Arginine is the signature residue of this site on ClpB, a chaperone from Gammaproteobacteria. It recurs across a largely helical surface, alongside a lysine and patches of nonpolar side chains. The binder is a 93-residue helical miniprotein.

Target sequence: MKWLYSILWVRNILLRLRRSSLQRLYKRLEERGYEIHISDDALKLLSENGYDPVYGARPLKRAIQQQIENPLAQQILSGELIPGKAIRLEANEDRIVAVQ

Starting binder: SKMEAMKRIFELINQLFEAMNLLFPKGPDDPDYDEAFDFLTEVQFELVLEGDIERVREMAREFLRKVEEFYPDQKEILERIRRAVEEIDGVKE

In silico complex, binder last:
Amino acid sequence: MKWLYSILWVRNILLRLRRSSLQRLYKRLEERGYEIHISDDALKLLSENGYDPVYGARPLKRAIQQQIENPLAQQILSGELIPGKAIRLEANEDRIVAVQ
Amino acid sequence: SKMEAMKRIFELINQLFEAMNLLFPKGPDDPDYDEAFDFLTEVQFELVLEGDIERVREMAREFLRKVEEFYPDQKEILERIRRAVEEIDGVKE
């Protein structure tokens, strides 16, 4: 019984932390002319990678950096993404990819 | 070229993230993790969004200074950070 309540409570915390971290990313990119949207499938993949049944939501910030922020920064650096055009984060197998 | 310099510096910033992860093995449970993580994230996006290489060098040096001040006994990790920061300083446009 306690284990089940802990899992549900941890999932609630994970969702809250994910929203806060994503809002920070969105604001940073919006200031530079990028509009970003995350698909439901990418959000599910991020939640799965950012949740650990032992450590809870602790991996989420690291997962956001590794699966979203770093690849997105790489795509911007390479010129693959055009400012002023909406970016969609999509799930592709085990990765999150940015497409326009 | 500037683009080649920015690509090399991006790789070196990733090395700073690796060193930070070694410095804070418990991640968010370490008291300075969030601040260090947020700082390196700003360095990364200052590079790719602003292209201001000199500002990135300044920020990387500040990261090293803070780790030296608050974690002086982490000699091996400090050496990794110092080396990466010195390389960032030396990248030519």

Every structure and outcome here is a prediction, with no laboratory measurement of affinity behind it. The starting binder meets the target mainly through its first two helices. Each step makes substitutions in the current lead, the best design so far, and is compared with it.

## Step 1: positions 38 and 44

The binder's second helix receives D to W at position 38 and Q to S at position 44. D38 forms salt bridges with target R24 and K61, while Q44 rests against target A73. The pair is predicted to destabilize the complex severely, and no reliable pose emerges. Trading a carboxylate for a bulky ring between two positive charges may be costly, but the two effects cannot be separated.

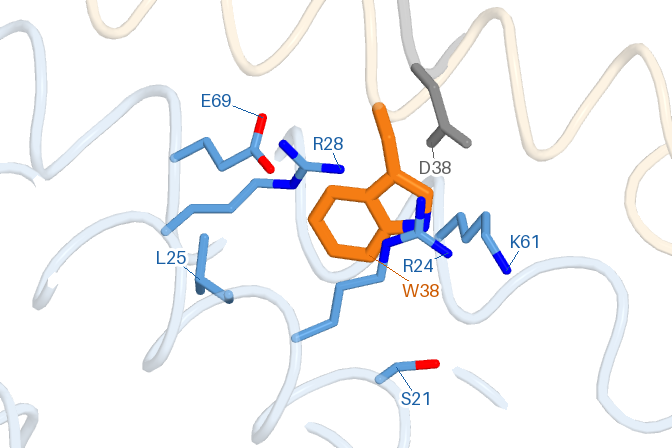
D to W at position 38, near target R24, R28 and K61, with the old side chain gray, the new one orange and target residues blue. In every panel, a dashed line is a polar contact in that particular model; some don't hold up in repeat predictions, and the text doesn't count them.

## Step 2: positions 6 and 42

This step combines M to I at position 6, in the first helix, with E to W at position 42, in the second. M6 touches target L77, and E42 pairs with target R28. The result is predicted to be harmful, leaving the binder's placement uncertain. Tryptophan cannot form a salt bridge, though the branched isoleucine could also be responsible.

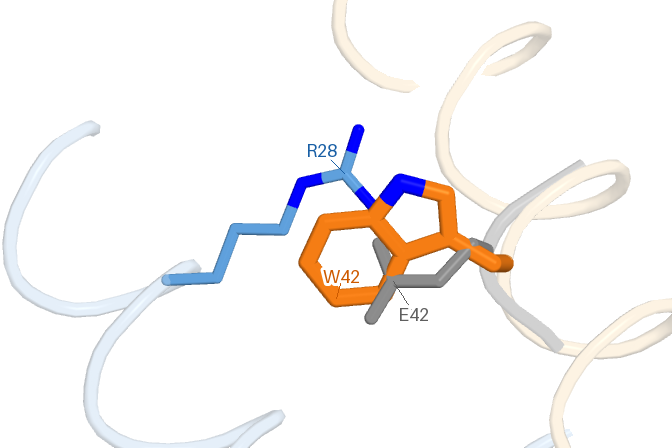
E to W at position 42, beside target R28.

## Step 3: position 41

The lone substitution is T to Y at position 41, where the second helix only grazes target R28 and E69. It is predicted to be very harmful. No trustworthy pose shows why, but a lightly touching residue may still have little room to grow.

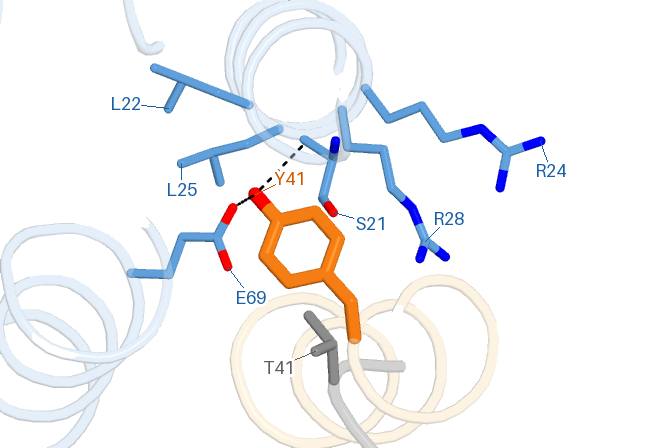
T to Y at position 41, near target L25, R28 and E69.

## Step 4: position 44

Q to I at position 44 replaces the glutamine lying against target A73. Strong destabilization of the complex is predicted, without a dependable pose. Although alanine is a nonpolar neighbor, the position may need glutamine's slender shape or neutral polar tip.

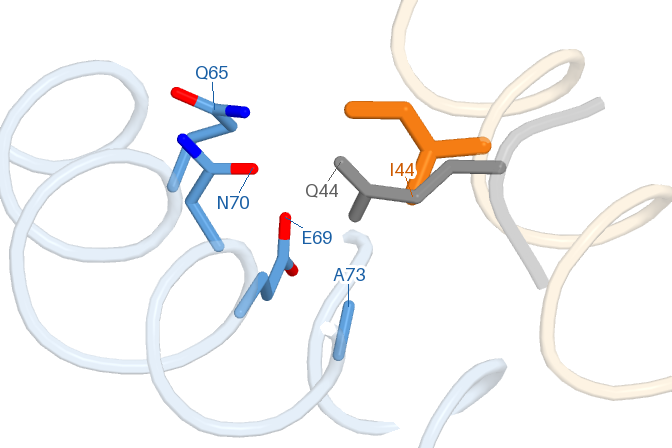
Q to I at position 44, among target Q65, E69, N70 and A73.

## Step 5: positions 34 and 41

D to Y at position 34 accompanies T to I at position 41, both in the second helix. Binder D34 pairs with target K61, and T41 brushes target R28 and E69. Together they are predicted to be highly harmful, and the binding geometry is unresolved. The lost charge, crowding at position 41, or both could be responsible.

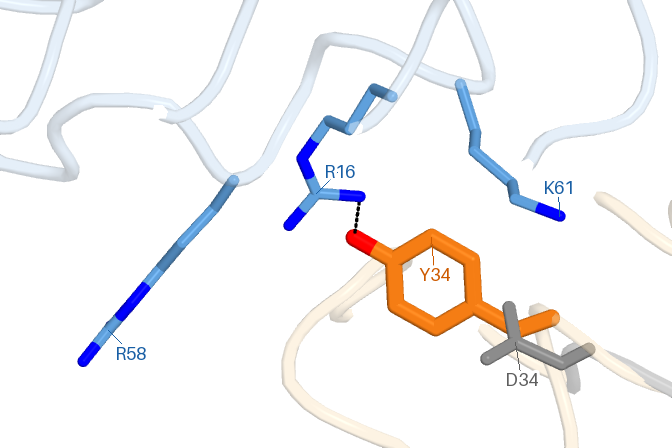
D to Y at position 34, near target R16, R58 and K61.

## Step 6: positions 17 and 49

Next come F to Y at position 17 and L to V at position 49. F17, in the first helix, leans on target Q65; L49, in the second, nestles among target L29, R32, Y34 and I76. The combination is predicted to destabilize the complex and yields no credible pose. Valine may be too short to reach these neighbors, but the added hydroxyl at position 17 is not tested separately.

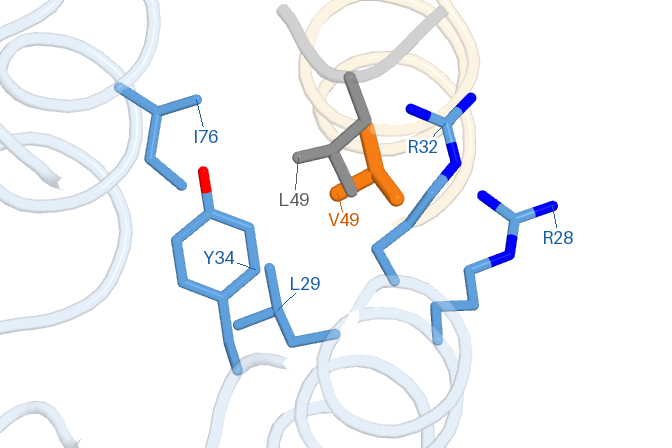
L to V at position 49, near target L29, R32, Y34 and I76.

## Step 7: positions 6 and 33

Two tryptophans enter, through M to W at position 6 and Y to W at position 33. M6 contacts target L77, and Y33, in the second helix, skims target R62. The prediction is that they are harmful. With the pose uncertain, there are no contacts to explain the loss, and the starting binder remains the current lead.

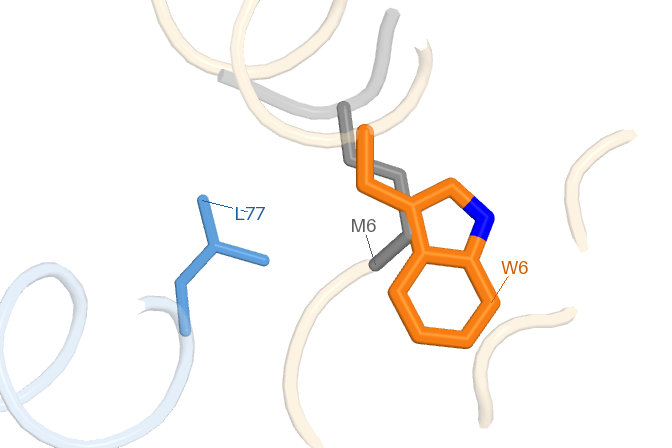
M to W at position 6, beside target L77.

## Step 8: position 21

N to D at position 21 alters a first-helix residue that hydrogen bonds to target R62. This substitution is predicted to stabilize the complex, and the variant becomes the current lead. D21 lies against R62 and forms a salt bridge with it, probably benefiting from a complementary charge added with almost no change in shape. Elsewhere, binder F17 gains contact with R62, while binder K7 leaves target L77.

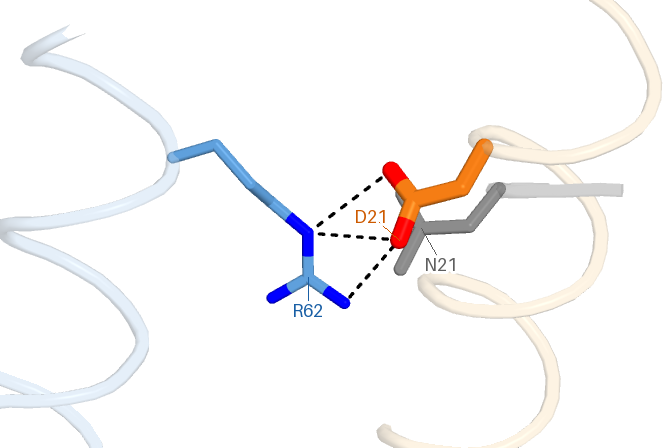
N to D at position 21, beside target R62.

## Step 9: positions 33 and 70

Y to W at position 33 is now paired with F to Y at position 70. Y33 scarcely reaches target R62, and binder F70, in the third helix, has no lasting target contact. The pair is predicted to be harmful. W33 settles against R62 and binder E46 gains a salt bridge to target R28, while Y70 stays clear of the target. These added contacts do not explain the decline.

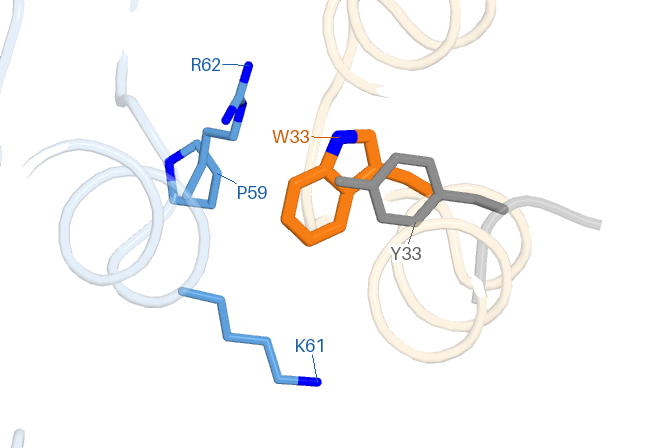
Y to W at position 33, near target P59, K61 and R62.

## Step 10: positions 37 and 49

The second helix takes F to L at position 37 and L to E at position 49. F37 lies across target K61, R62 and Q65, and L49 now touches target L29 and R32. Jointly they are predicted to be harmless, but with no real gain they are not kept. L37 retains the same neighbors, while E49 gives up L29 and forms a salt bridge with R32. The new charge pair may offset reduced nonpolar packing.

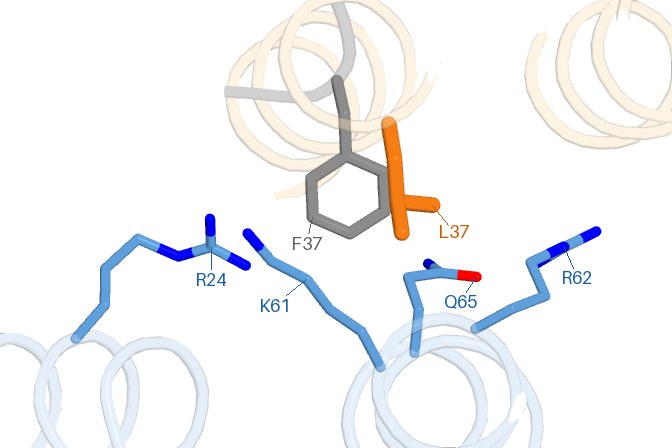
F to L at position 37, near target K61, R62 and Q65.

## Step 11: positions 14 and 18

The first helix receives N to D at position 14 and E to D at position 18. N14 hydrogen bonds to target Q65 and N70, whereas E18 makes only glancing contact with target R62. Destabilization of the complex is predicted. D18 gains a salt bridge to R62, but D14 keeps only the bond to N70. A charge facing neutral amides may cost more than the new bridge repays.

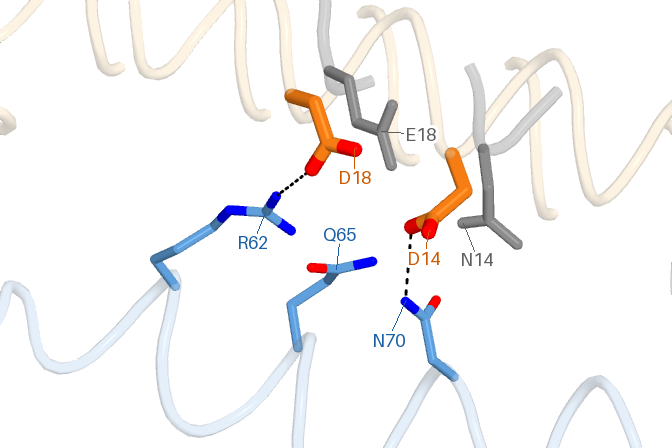
N to D at position 14 and E to D at position 18, with target R62, Q65 and N70.

## Step 12: positions 20 and 42

Here the substitutions are M to K at position 20 and E to R at position 42. M20, in the first helix, lightly touches target R62, and E42 pairs with target R28. They are predicted to be severely harmful, and no convincing pose is found. Both put positive charge near an arginine, so repulsion is a likely cause, though neither is isolated.

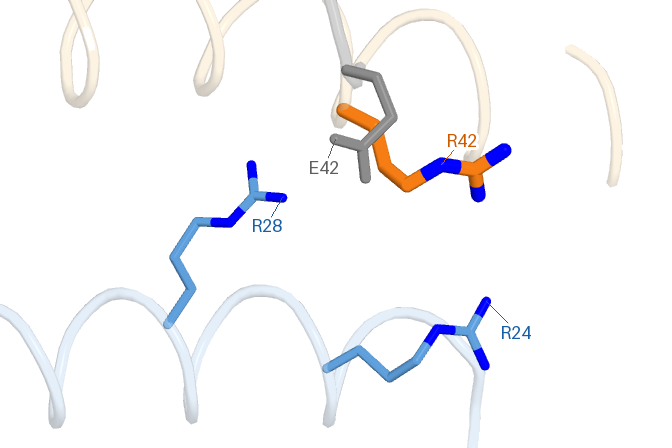
E to R at position 42, near target R24 and R28.

## Step 13: position 3

M to L at position 3 changes a residue near the binder's N terminus that rests on target L77. It is predicted to be harmless, and the current lead stays unchanged. L3 hardly reaches L77, suggesting that this peripheral contact contributes little.

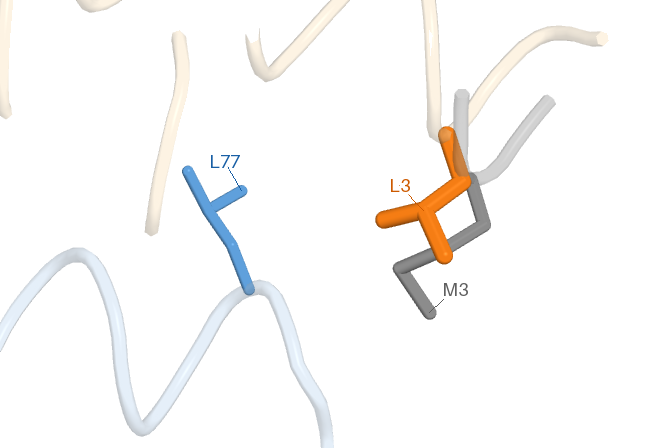
M to L at position 3, beside target L77.

## Step 14: positions 23 and 89

L to I at position 23, in the loop after the first helix, comes with D to E at position 89, in the fourth helix. Neither original residue keeps contact with the target. The pair is predicted to stabilize the complex greatly, and both enter the current lead.

I23 makes a backbone hydrogen bond to target R58, while E89 remains away from the interface. Binder P25 now meets target V54 and Y55, and binder P28 meets target Y51, although binder N14 loses its hydrogen bonds. A repositioned loop plausibly explains the gain, but neither substitution is tested alone.

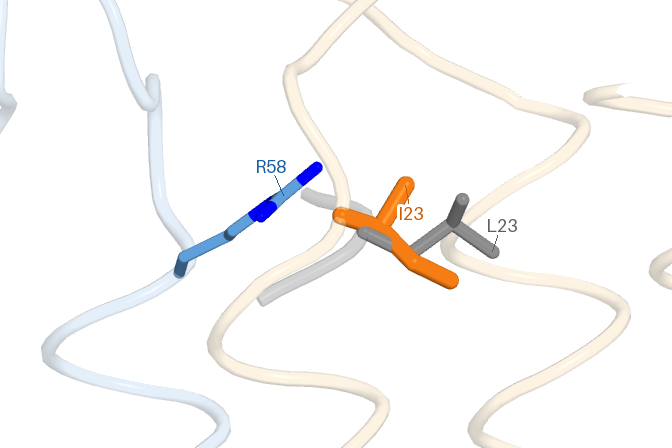
L to I at position 23, near target R58, with the old binder laid onto the new pose.

## Step 15: position 44

Q to R at position 44 replaces a residue that now hydrogen bonds to target N70 and touches target A73. The substitution is predicted to be very harmful. R44 keeps the bond to N70, contacts target Q65 and pairs with target E69, but leaves A73. The binder's loop also loses its I23 bond to R58 and its P25 contacts with V54 and Y55. The longer side chain may shift the binder, gaining a salt bridge at the expense of the wider fit.

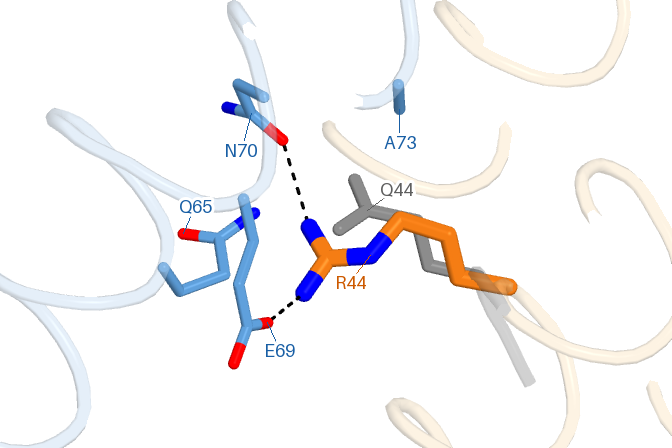
Q to R at position 44, among target Q65, E69, N70 and A73.

## Step 16: position 37

F to L at position 37 returns on its own, with F37 now lying against target K61 and Q65. It is predicted to destabilize the complex. L37 keeps both neighbors and adds target R62, but binder I23 loses its bond to target R58, and binder P25 leaves target V54. The ring may help support this loop arrangement, which would explain why leucine is tolerated in step 10, although E49 could also be compensating there.

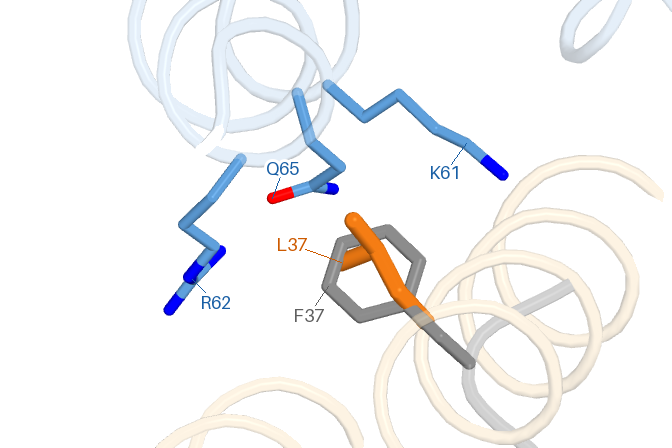
F to L at position 37, near target K61, R62 and Q65.

## What the site favors

The best design comes from step 14 and carries N to D at position 21, L to I at position 23 and D to E at position 89. Its modelled interface is confident, and the complex is predicted to be far more stable than at the start.

Final binder: SKMEAMKRIFELINQLFEAMDLIFPKGPDDPDYDEAFDFLTEVQFELVLEGDIERVREMAREFLRKVEEFYPDQKEILERIRRAVEEIEGVKE

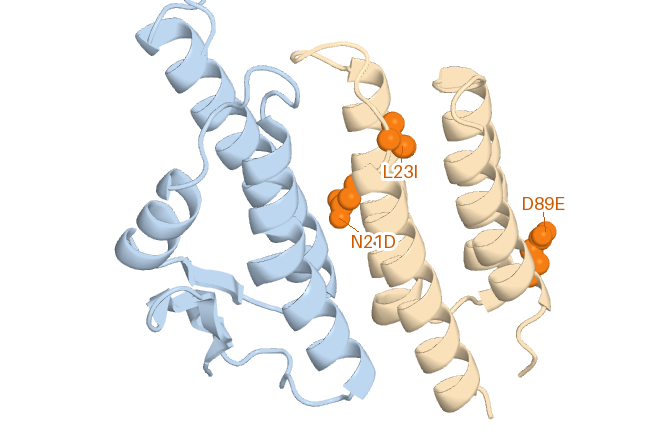
The final complex, with the target pale blue, the binder pale orange and side chains that differ from the start as orange spheres.

The predictions favor acidic binder residues opposite the target's positive charges: D21 at R62, D38 at R24 and K61, E42 at R28, and E50 at R32. Of these, only D21 is supported by a single substitution. Nonpolar binder residues M6, F10, F45, V48 and L49 cover the surface formed by target L25, L29, A73, I76 and L77, though that role is mostly inferred from contacts. The best model also places the binder's I23, P25 and P28 loop against target Y51, V54, Y55 and R58.

Within the binder's second helix, the predictions favor aromatic F37, small T41 and neutral, polar Q44. They argue against added bulk at position 41, isoleucine or arginine at position 44, and probably against positive charges facing the arginines or large rings in place of acidic residues. A new salt bridge appears worthwhile only when the rest of the interface keeps its fit.